User: The target is the co-activator of prophage gene expression IbrA, from Enterobacteriaceae.

Target sequence: MSFIKYPLPESVLQATEQRIQWVMDNFSRICVSFSGGKDSTVMLHLTAQAARLQGKKICVLFIDWEAQFSCTIAHCEKLRALYADVIETFYWVALPLATQNALTQYKPQWQCWEPGTEWVRQPPPWAITHPGYFSFYQPGMSFEAFVSHFAEWFSQRRPRRRAGGHSRRRIAKSLYDDFFTA

Starting binder: SLREKVREFIKEFFEERGLEISEEELQKLLENQLETPDKLINGELDDAVVVGPFFGIPSVYFSDGSILPFPLLN

The predicted pose of the binder on its target:
């Protein structure tokens, strides 16, 4: 069987539902990276609802980039409350992070929450604002780099912290075939 | 070659969606697509993942920082 198949005609939604179920079935610790947009909202709903059915906890990562619309912030707070029963940790991150979409020609990229500047809003009191919270964090880090390093960092933060190392379960070849074939 | 076929598949995937991908990002996805299945089979990846968008596409981020978009997993 080939690991690469022709592109599927299926919708992104169908693929998302199938893959979230696969994730919930095969991984013990899941964090949803939530942006407040439509796709991440669907992912959060599907993942949180699966967690309820399986009696599992999940985490959520929300990168607050300062210039968020107030409706997006309210939406995030609403979902945080709606799924409080299954969310172990809600990582609301309000740290300086950079993007290539600079607002001015004087700065090739802009940084949210830039120290020593006037911010468009204050981070909420529960937000993570201390640069030492994540061991991987460096000022000037991009949004994309943050999520990748967060995934590595998150793998080291088990629910029962330092409860002893468990051998990683080997994923069966049949799951691998399903994972990369359609 | 397989590598060339996978590279073309990824390019077509982004073109169909009207998305631009840099050569650096294309190379990263290509390596992920070729290597991650073996890592999963060999138990080289932790059982902790992040799920979230990548270029607006629902994706999984594995413990080594590699990323596979959900549609490319099918």
């Amino acid at each position: 069987m080939s690991f690469i198949k022709y592109p599927l005609p299926e919708s992104v939604l169908q693929a998302t539902e199938q893959r979230i179920q696969w994730v919930m079935d095969n991984f013990s610790r899941i964090c949803v990276s939530f942006s407040g947009g439509k796709d991440s909202t669907v992912m959060l709903h599907l993942t949180a609802q699966a967690a309820r059915l399986q009696g599992k906890k999940i985490c959520v990562l929300f990168i607050d980039w300062e210039a968020q619309f107030s409706c997006t912030i309210a939406h995030c707070e609403k979902l945080r409350a709606l799924y409080a029963d299954v969310i172990e940790t809600f990582y609301w991150v309000a740290l300086p992070l950079a993007t290539q979409n600079a607002l001015t020609q004087y700065k090739p990229q802009w940084q949210c929450w830039e120290p020593g500047t006037e911010w468009v809003r204050q981070p909420p009191p529960w937000a993570i604002t201390h640069p030492g919270y994540f061991s991987f964090y460096q000022p000037g880090m991009s949004f994309e780099a943050f999520v990748s390093h967060f995934a590595e960092w998150f793998s080291q933060r088990r629910p029962r912290r330092r409860a002893g190392g468990h051998s990683r379960r080997r994923i069966a070849k049949s799951l691998y075939d399903d994972f990369f074939t359609a | 070659s397989l590598r060339e076929k996978v590279r073309e598949f990824i390019k077509e995937f982004f073109e169909e969606r009207g998305l631009e991908i840099s050569e650096e990002e294309l190379q990263k996805l290509l390596e992920n697509q070729l290597e991650t299945p073996d890592k999963l089979i060999n138990g080289e990846l932790d059982d902790a993942v992040v799920v979230g968008p990548f270029f607006g596409i629902p994706s999984v981020y594995f413990s080594d920082g590699s990323i596979l978009p959900f549609p490319l997993l099918n």

Reply: All structures and binding effects discussed here are computed predictions, not laboratory measurements.

User: What happens with L40N, P53V and L73Q in the binder?

Reply: This variant is predicted to bind much more weakly. Originally, L40 in helix 2 rests against target I171, P53 in strand 1 grazes target S33, S40 and M43, and loop residue L73 lies against target R19. The variant has no reliable pose. Making two leucines polar may cost nonpolar contact, but the three effects cannot be separated.

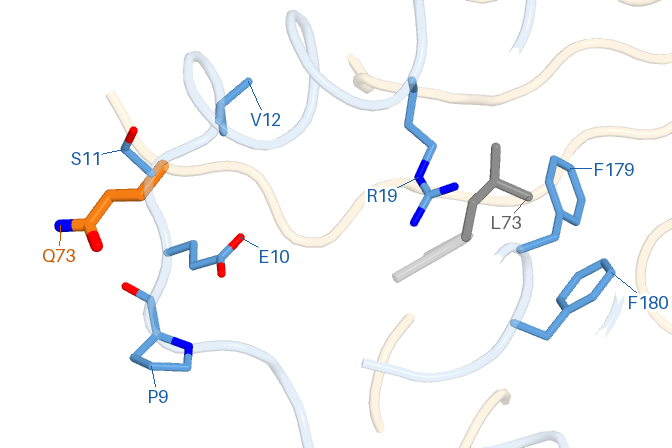
L73Q with target residues including V12 and R19, showing the old side chain in gray, the new in orange and the target in blue. Only one of the repeated predictions is pictured each time, with dashes for its possible hydrogen bonds; some don't hold up in repeat predictions, and the text doesn't count them.

User: What about P71I, in the C-terminal loop?

Reply: Predicted affinity decreases. Proline only brushes target A15, and the isoleucine variant cannot be placed confidently. So faint a contact does not explain the loss.

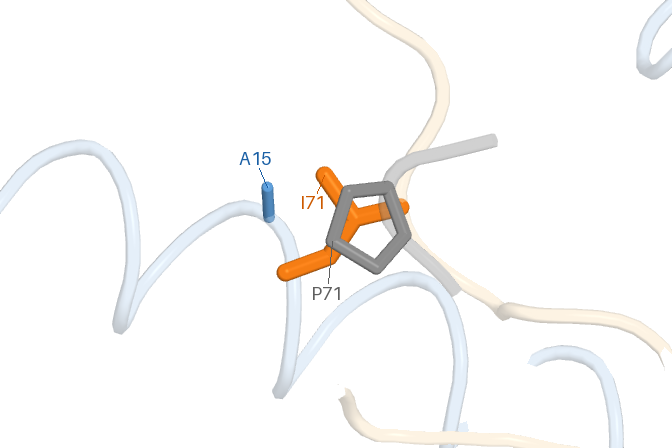
P71I beside target A15.

User: And R17Y, in helix 1?

Reply: It is predicted to be harmless, but no improvement. Neither side chain touches the target steadily. Binder F54 and F55 pick up contact with target E144 without evident benefit, so the starting design stays.

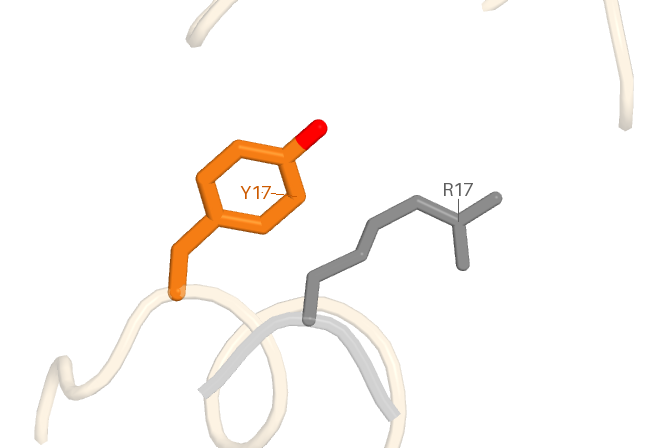
R17Y, with no target residue close enough to draw.

User: How do D38W, F62Y and F70T fare together?

Reply: They are predicted to be very harmful, leaving no dependable pose. D38 in helix 2 has no steady contact, but F62 in strand 2 meets target F27, and loop residue F70 sits against target R19, I20 and M43. Small, polar threonine probably covers that largely nonpolar patch poorly, although the other substitutions may contribute.

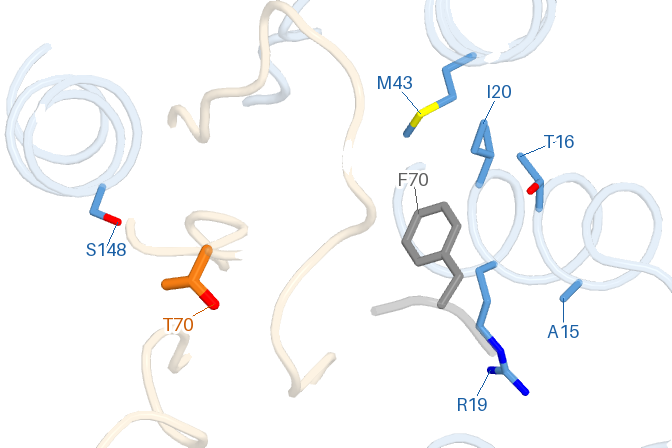
F70T with target residues including R19, I20 and M43.

User: What do P37Y, V51A and Y61F do?

Reply: Predicted affinity decreases sharply, and the binder's placement becomes uncertain. P37 in helix 2 originally touches target Y176, and Y61 in strand 2 touches target V147. V51 in strand 1 forms backbone hydrogen bonds with target C31 and S33, while its side chain nestles among target V23, V32 and M43. Alanine may underfill that hydrophobic site, though its effect is not isolated.

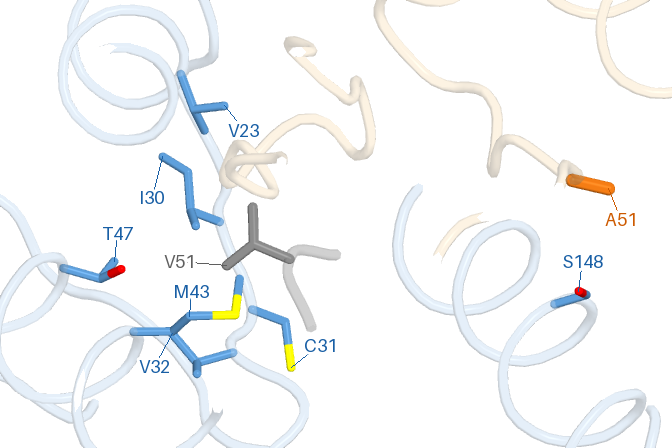
V51A with target residues including V23, V32 and M43.

User: How about L2I, D38K and N42D?

Reply: Much weaker binding is predicted, with no trustworthy pose. None of the original residues, L2 in helix 1 or D38 and N42 in helix 2, contacts the target steadily, so the contacts offer no explanation.

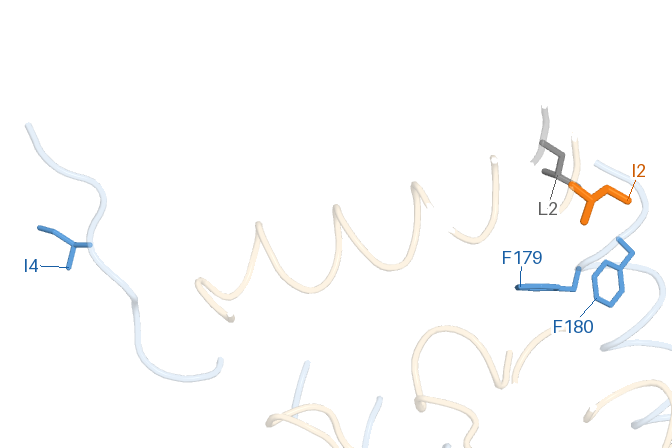
L2I with target I4, F179 and F180.

User: What about D38S, P53F and P71E?

Reply: This variant is predicted to bind more tightly and becomes the best design so far, carrying all three substitutions forward. The pose shifts, and where P53 only skims the target, F53 presses against target D39, S40 and M43. Binder S38 has no steady contact, and E71 just grazes target A15 and R19. The larger ring plausibly fills space beside the paired strands, but it cannot be credited alone.

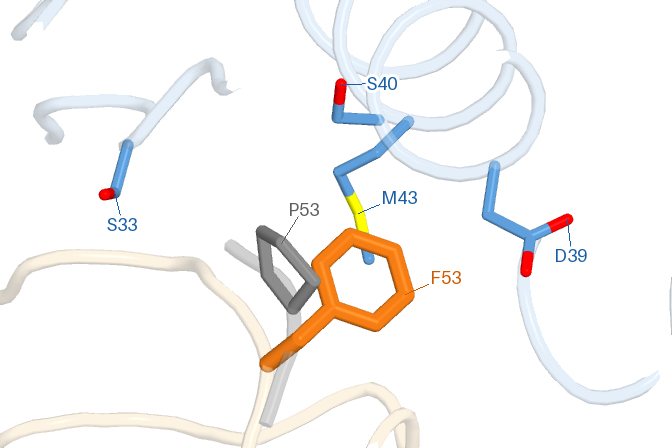
P53F with target S33, D39, S40 and M43.

User: What does V51I do on that background?

Reply: Predicted affinity is essentially unchanged, so V51 stays. Isoleucine keeps valine's backbone bonds to target C31 and S33 and its contact with M43, and also reaches target V23, I30, V32 and T47. The pose shifts, bringing binder F13 against target F180, and binder F14 and E25 against target F179. The site appears to accept a larger branched side chain without rewarding it.

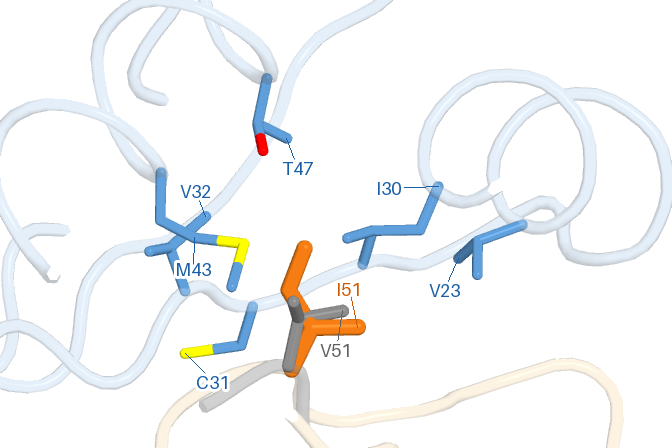
V51I with target V23, I30, C31, V32, M43 and T47.

User: And D47V, F53Q and S63N?

Reply: The combination is predicted to be strongly harmful and gives no reliable pose. Loop residue D47 normally touches target F27, pairs its backbone with target S28 and R29, and makes another hydrogen bond to S28. Loop residue S63 only brushes target A151, E152 and S155. Losing either D47's polar side chain or F53's ring against target M43 could matter.

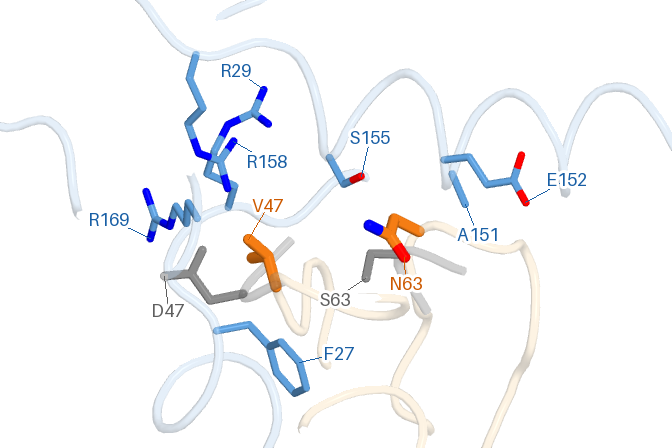
D47V and S63N with target residues including F27, R29 and S155.

User: What about L45Y, in the loop before strand 1?

Reply: It is predicted to bind more weakly. Neither residue contacts the target steadily, but the pose shifts: binder L40 loses target F27, while binder L73 gains target R19. The cost may therefore be indirect.

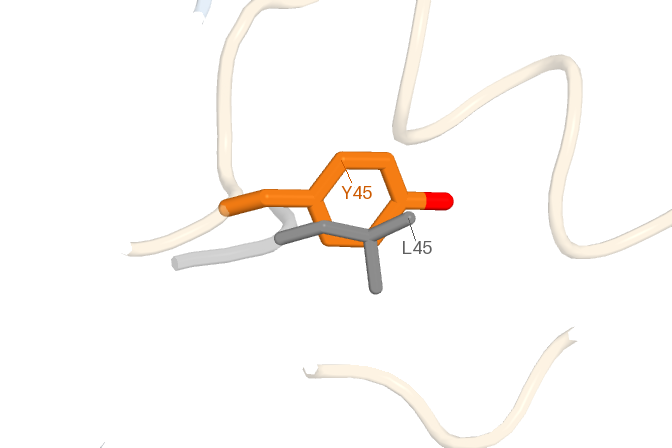
L45Y, with no target residue near enough to show.

User: How does N74D, at the C-terminus, fare?

Reply: Predicted affinity decreases greatly. The hydrogen bond from N74 to target R19 becomes a salt bridge, the pose shifts, and binder L73 also meets R19. These contacts look favorable and do not explain the result; a new charge pair does not guarantee a better design.

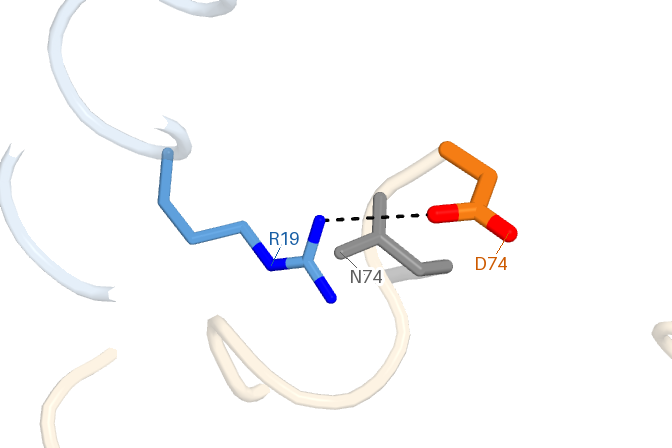
N74D beside target R19.

User: What happens with D46Y, in the loop before strand 1?

Reply: The variant is predicted to bind far more weakly. D46 lies against target S155, whereas with tyrosine no convincing pose emerges. A small acidic residue may suit this spot, near target R158, better than a bulky ring.

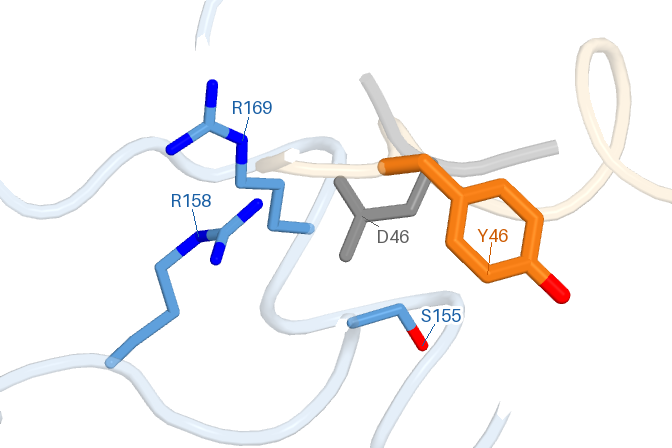
D46Y with target S155, R158 and R169.

User: And L40V, F70E and E71V?

Reply: Together they are predicted to be very harmful, and the pose is unresolved. In the best design so far, L40 meets target F27 and E71 grazes target A15 and R19. F70 covers target R19, I20 and M43, with a backbone hydrogen bond to R19. Glutamate probably suits that patch poorly. This echoes F70T, though both come with other substitutions.

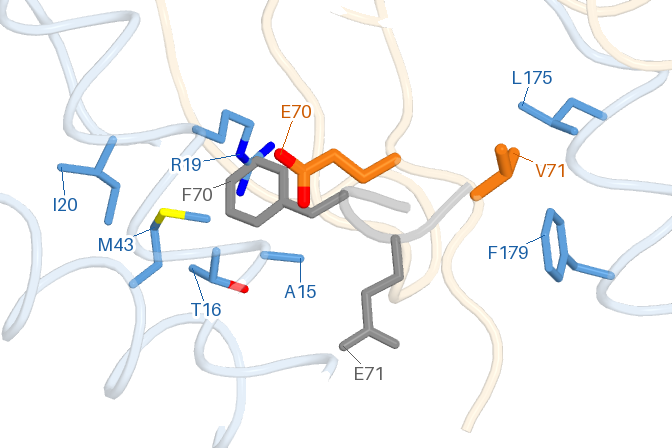
F70E and E71V with target residues including A15, R19, I20 and M43.

User: What does D47E do?

Reply: Predicted affinity decreases steeply, and the binder cannot be placed reliably. Glutamate keeps the charge but is one methylene longer. Since D47 hydrogen-bonds to target S28 just where the backbones begin pairing, this position probably depends on precise reach.

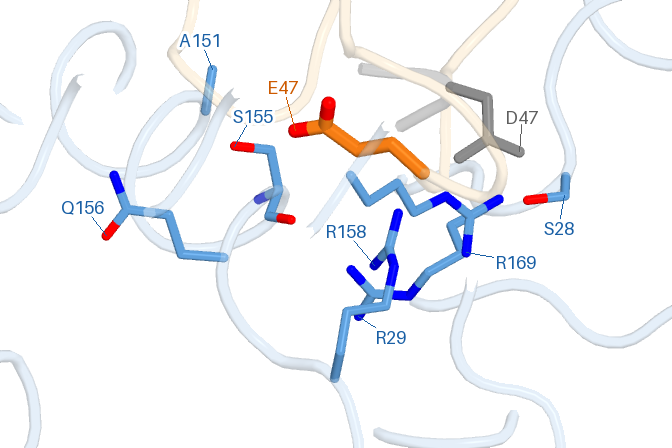
D47E with target residues including S28, R29 and R158.

User: What about P37I, in helix 2?

Reply: This variant is predicted to bind much more tightly and becomes the best design so far. On this background, neither proline nor isoleucine contacts the target steadily. The pose shifts, with binder F13 gaining target F180, and binder F14 and E25 gaining target F179. Isoleucine may let the helix settle differently. However, V51I gains those same contacts without benefit, and the variant containing P37Y fares badly, so neither the contacts nor proline removal is a sure explanation.

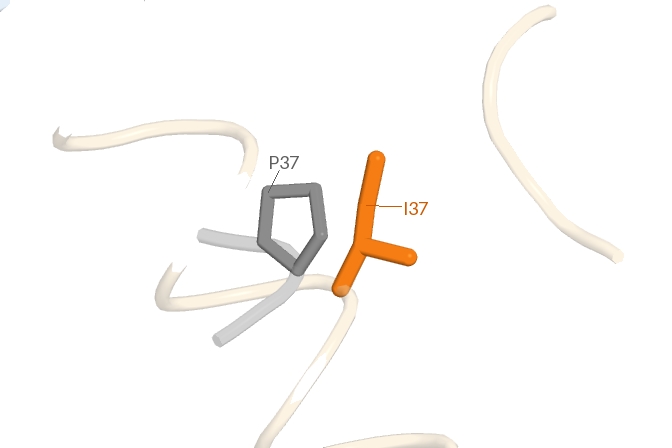
P37I, with no target residue close enough to draw.

User: Which design is best overall?

Reply: The one carrying P37I, D38S, P53F and P71E. It has a confidently modelled interface and is predicted to bind far more tightly than the start.

Final binder: SLREKVREFIKEFFEERGLEISEEELQKLLENQLETISKLINGELDDAVVVGFFFGIPSVYFSDGSILPFELLN

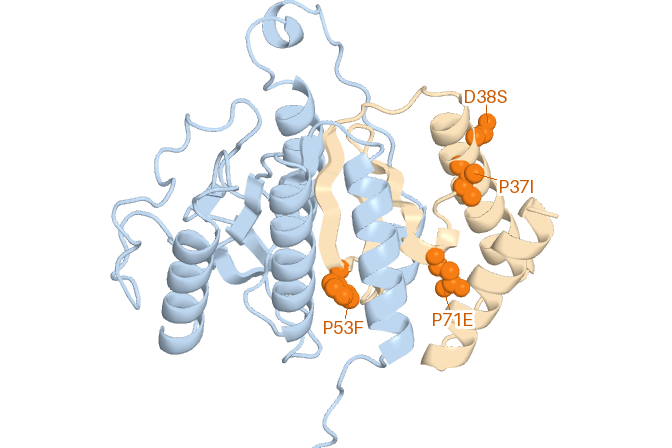
The final complex, with the target pale blue, the binder pale orange and side chains that differ from the start as orange spheres.

User: What does this target want from a binder?

Reply: The predictions favor a strand that pairs with the target's backbone, through binder D47, V49 and V51 against target S28, R29, C31 and S33. Nonpolar side chains line it: A48 and V50 face the target's F150 to S155 stretch, and either valine or isoleucine fits at 51. Aspartate is preferred at 46 and 47, both forming salt bridges with target R158 in the final model.

Around that strand, the favored design places F53 and F70 against target M43, L40 and F62 against target F27, and Y61 against target V147, though the evidence for these comes from combined substitutions. Binder F13, F14 and L29 cover the hydrophobic target patch from L175 to F180. Isoleucine is favored at 37 despite making no steady contact, and neutral asparagine at 74.

The predictions argue against tyrosine at 45 or 46, glutamate at 47, aspartate at 74 and, less certainly, polar replacements for F53 and F70 or alanine at 51.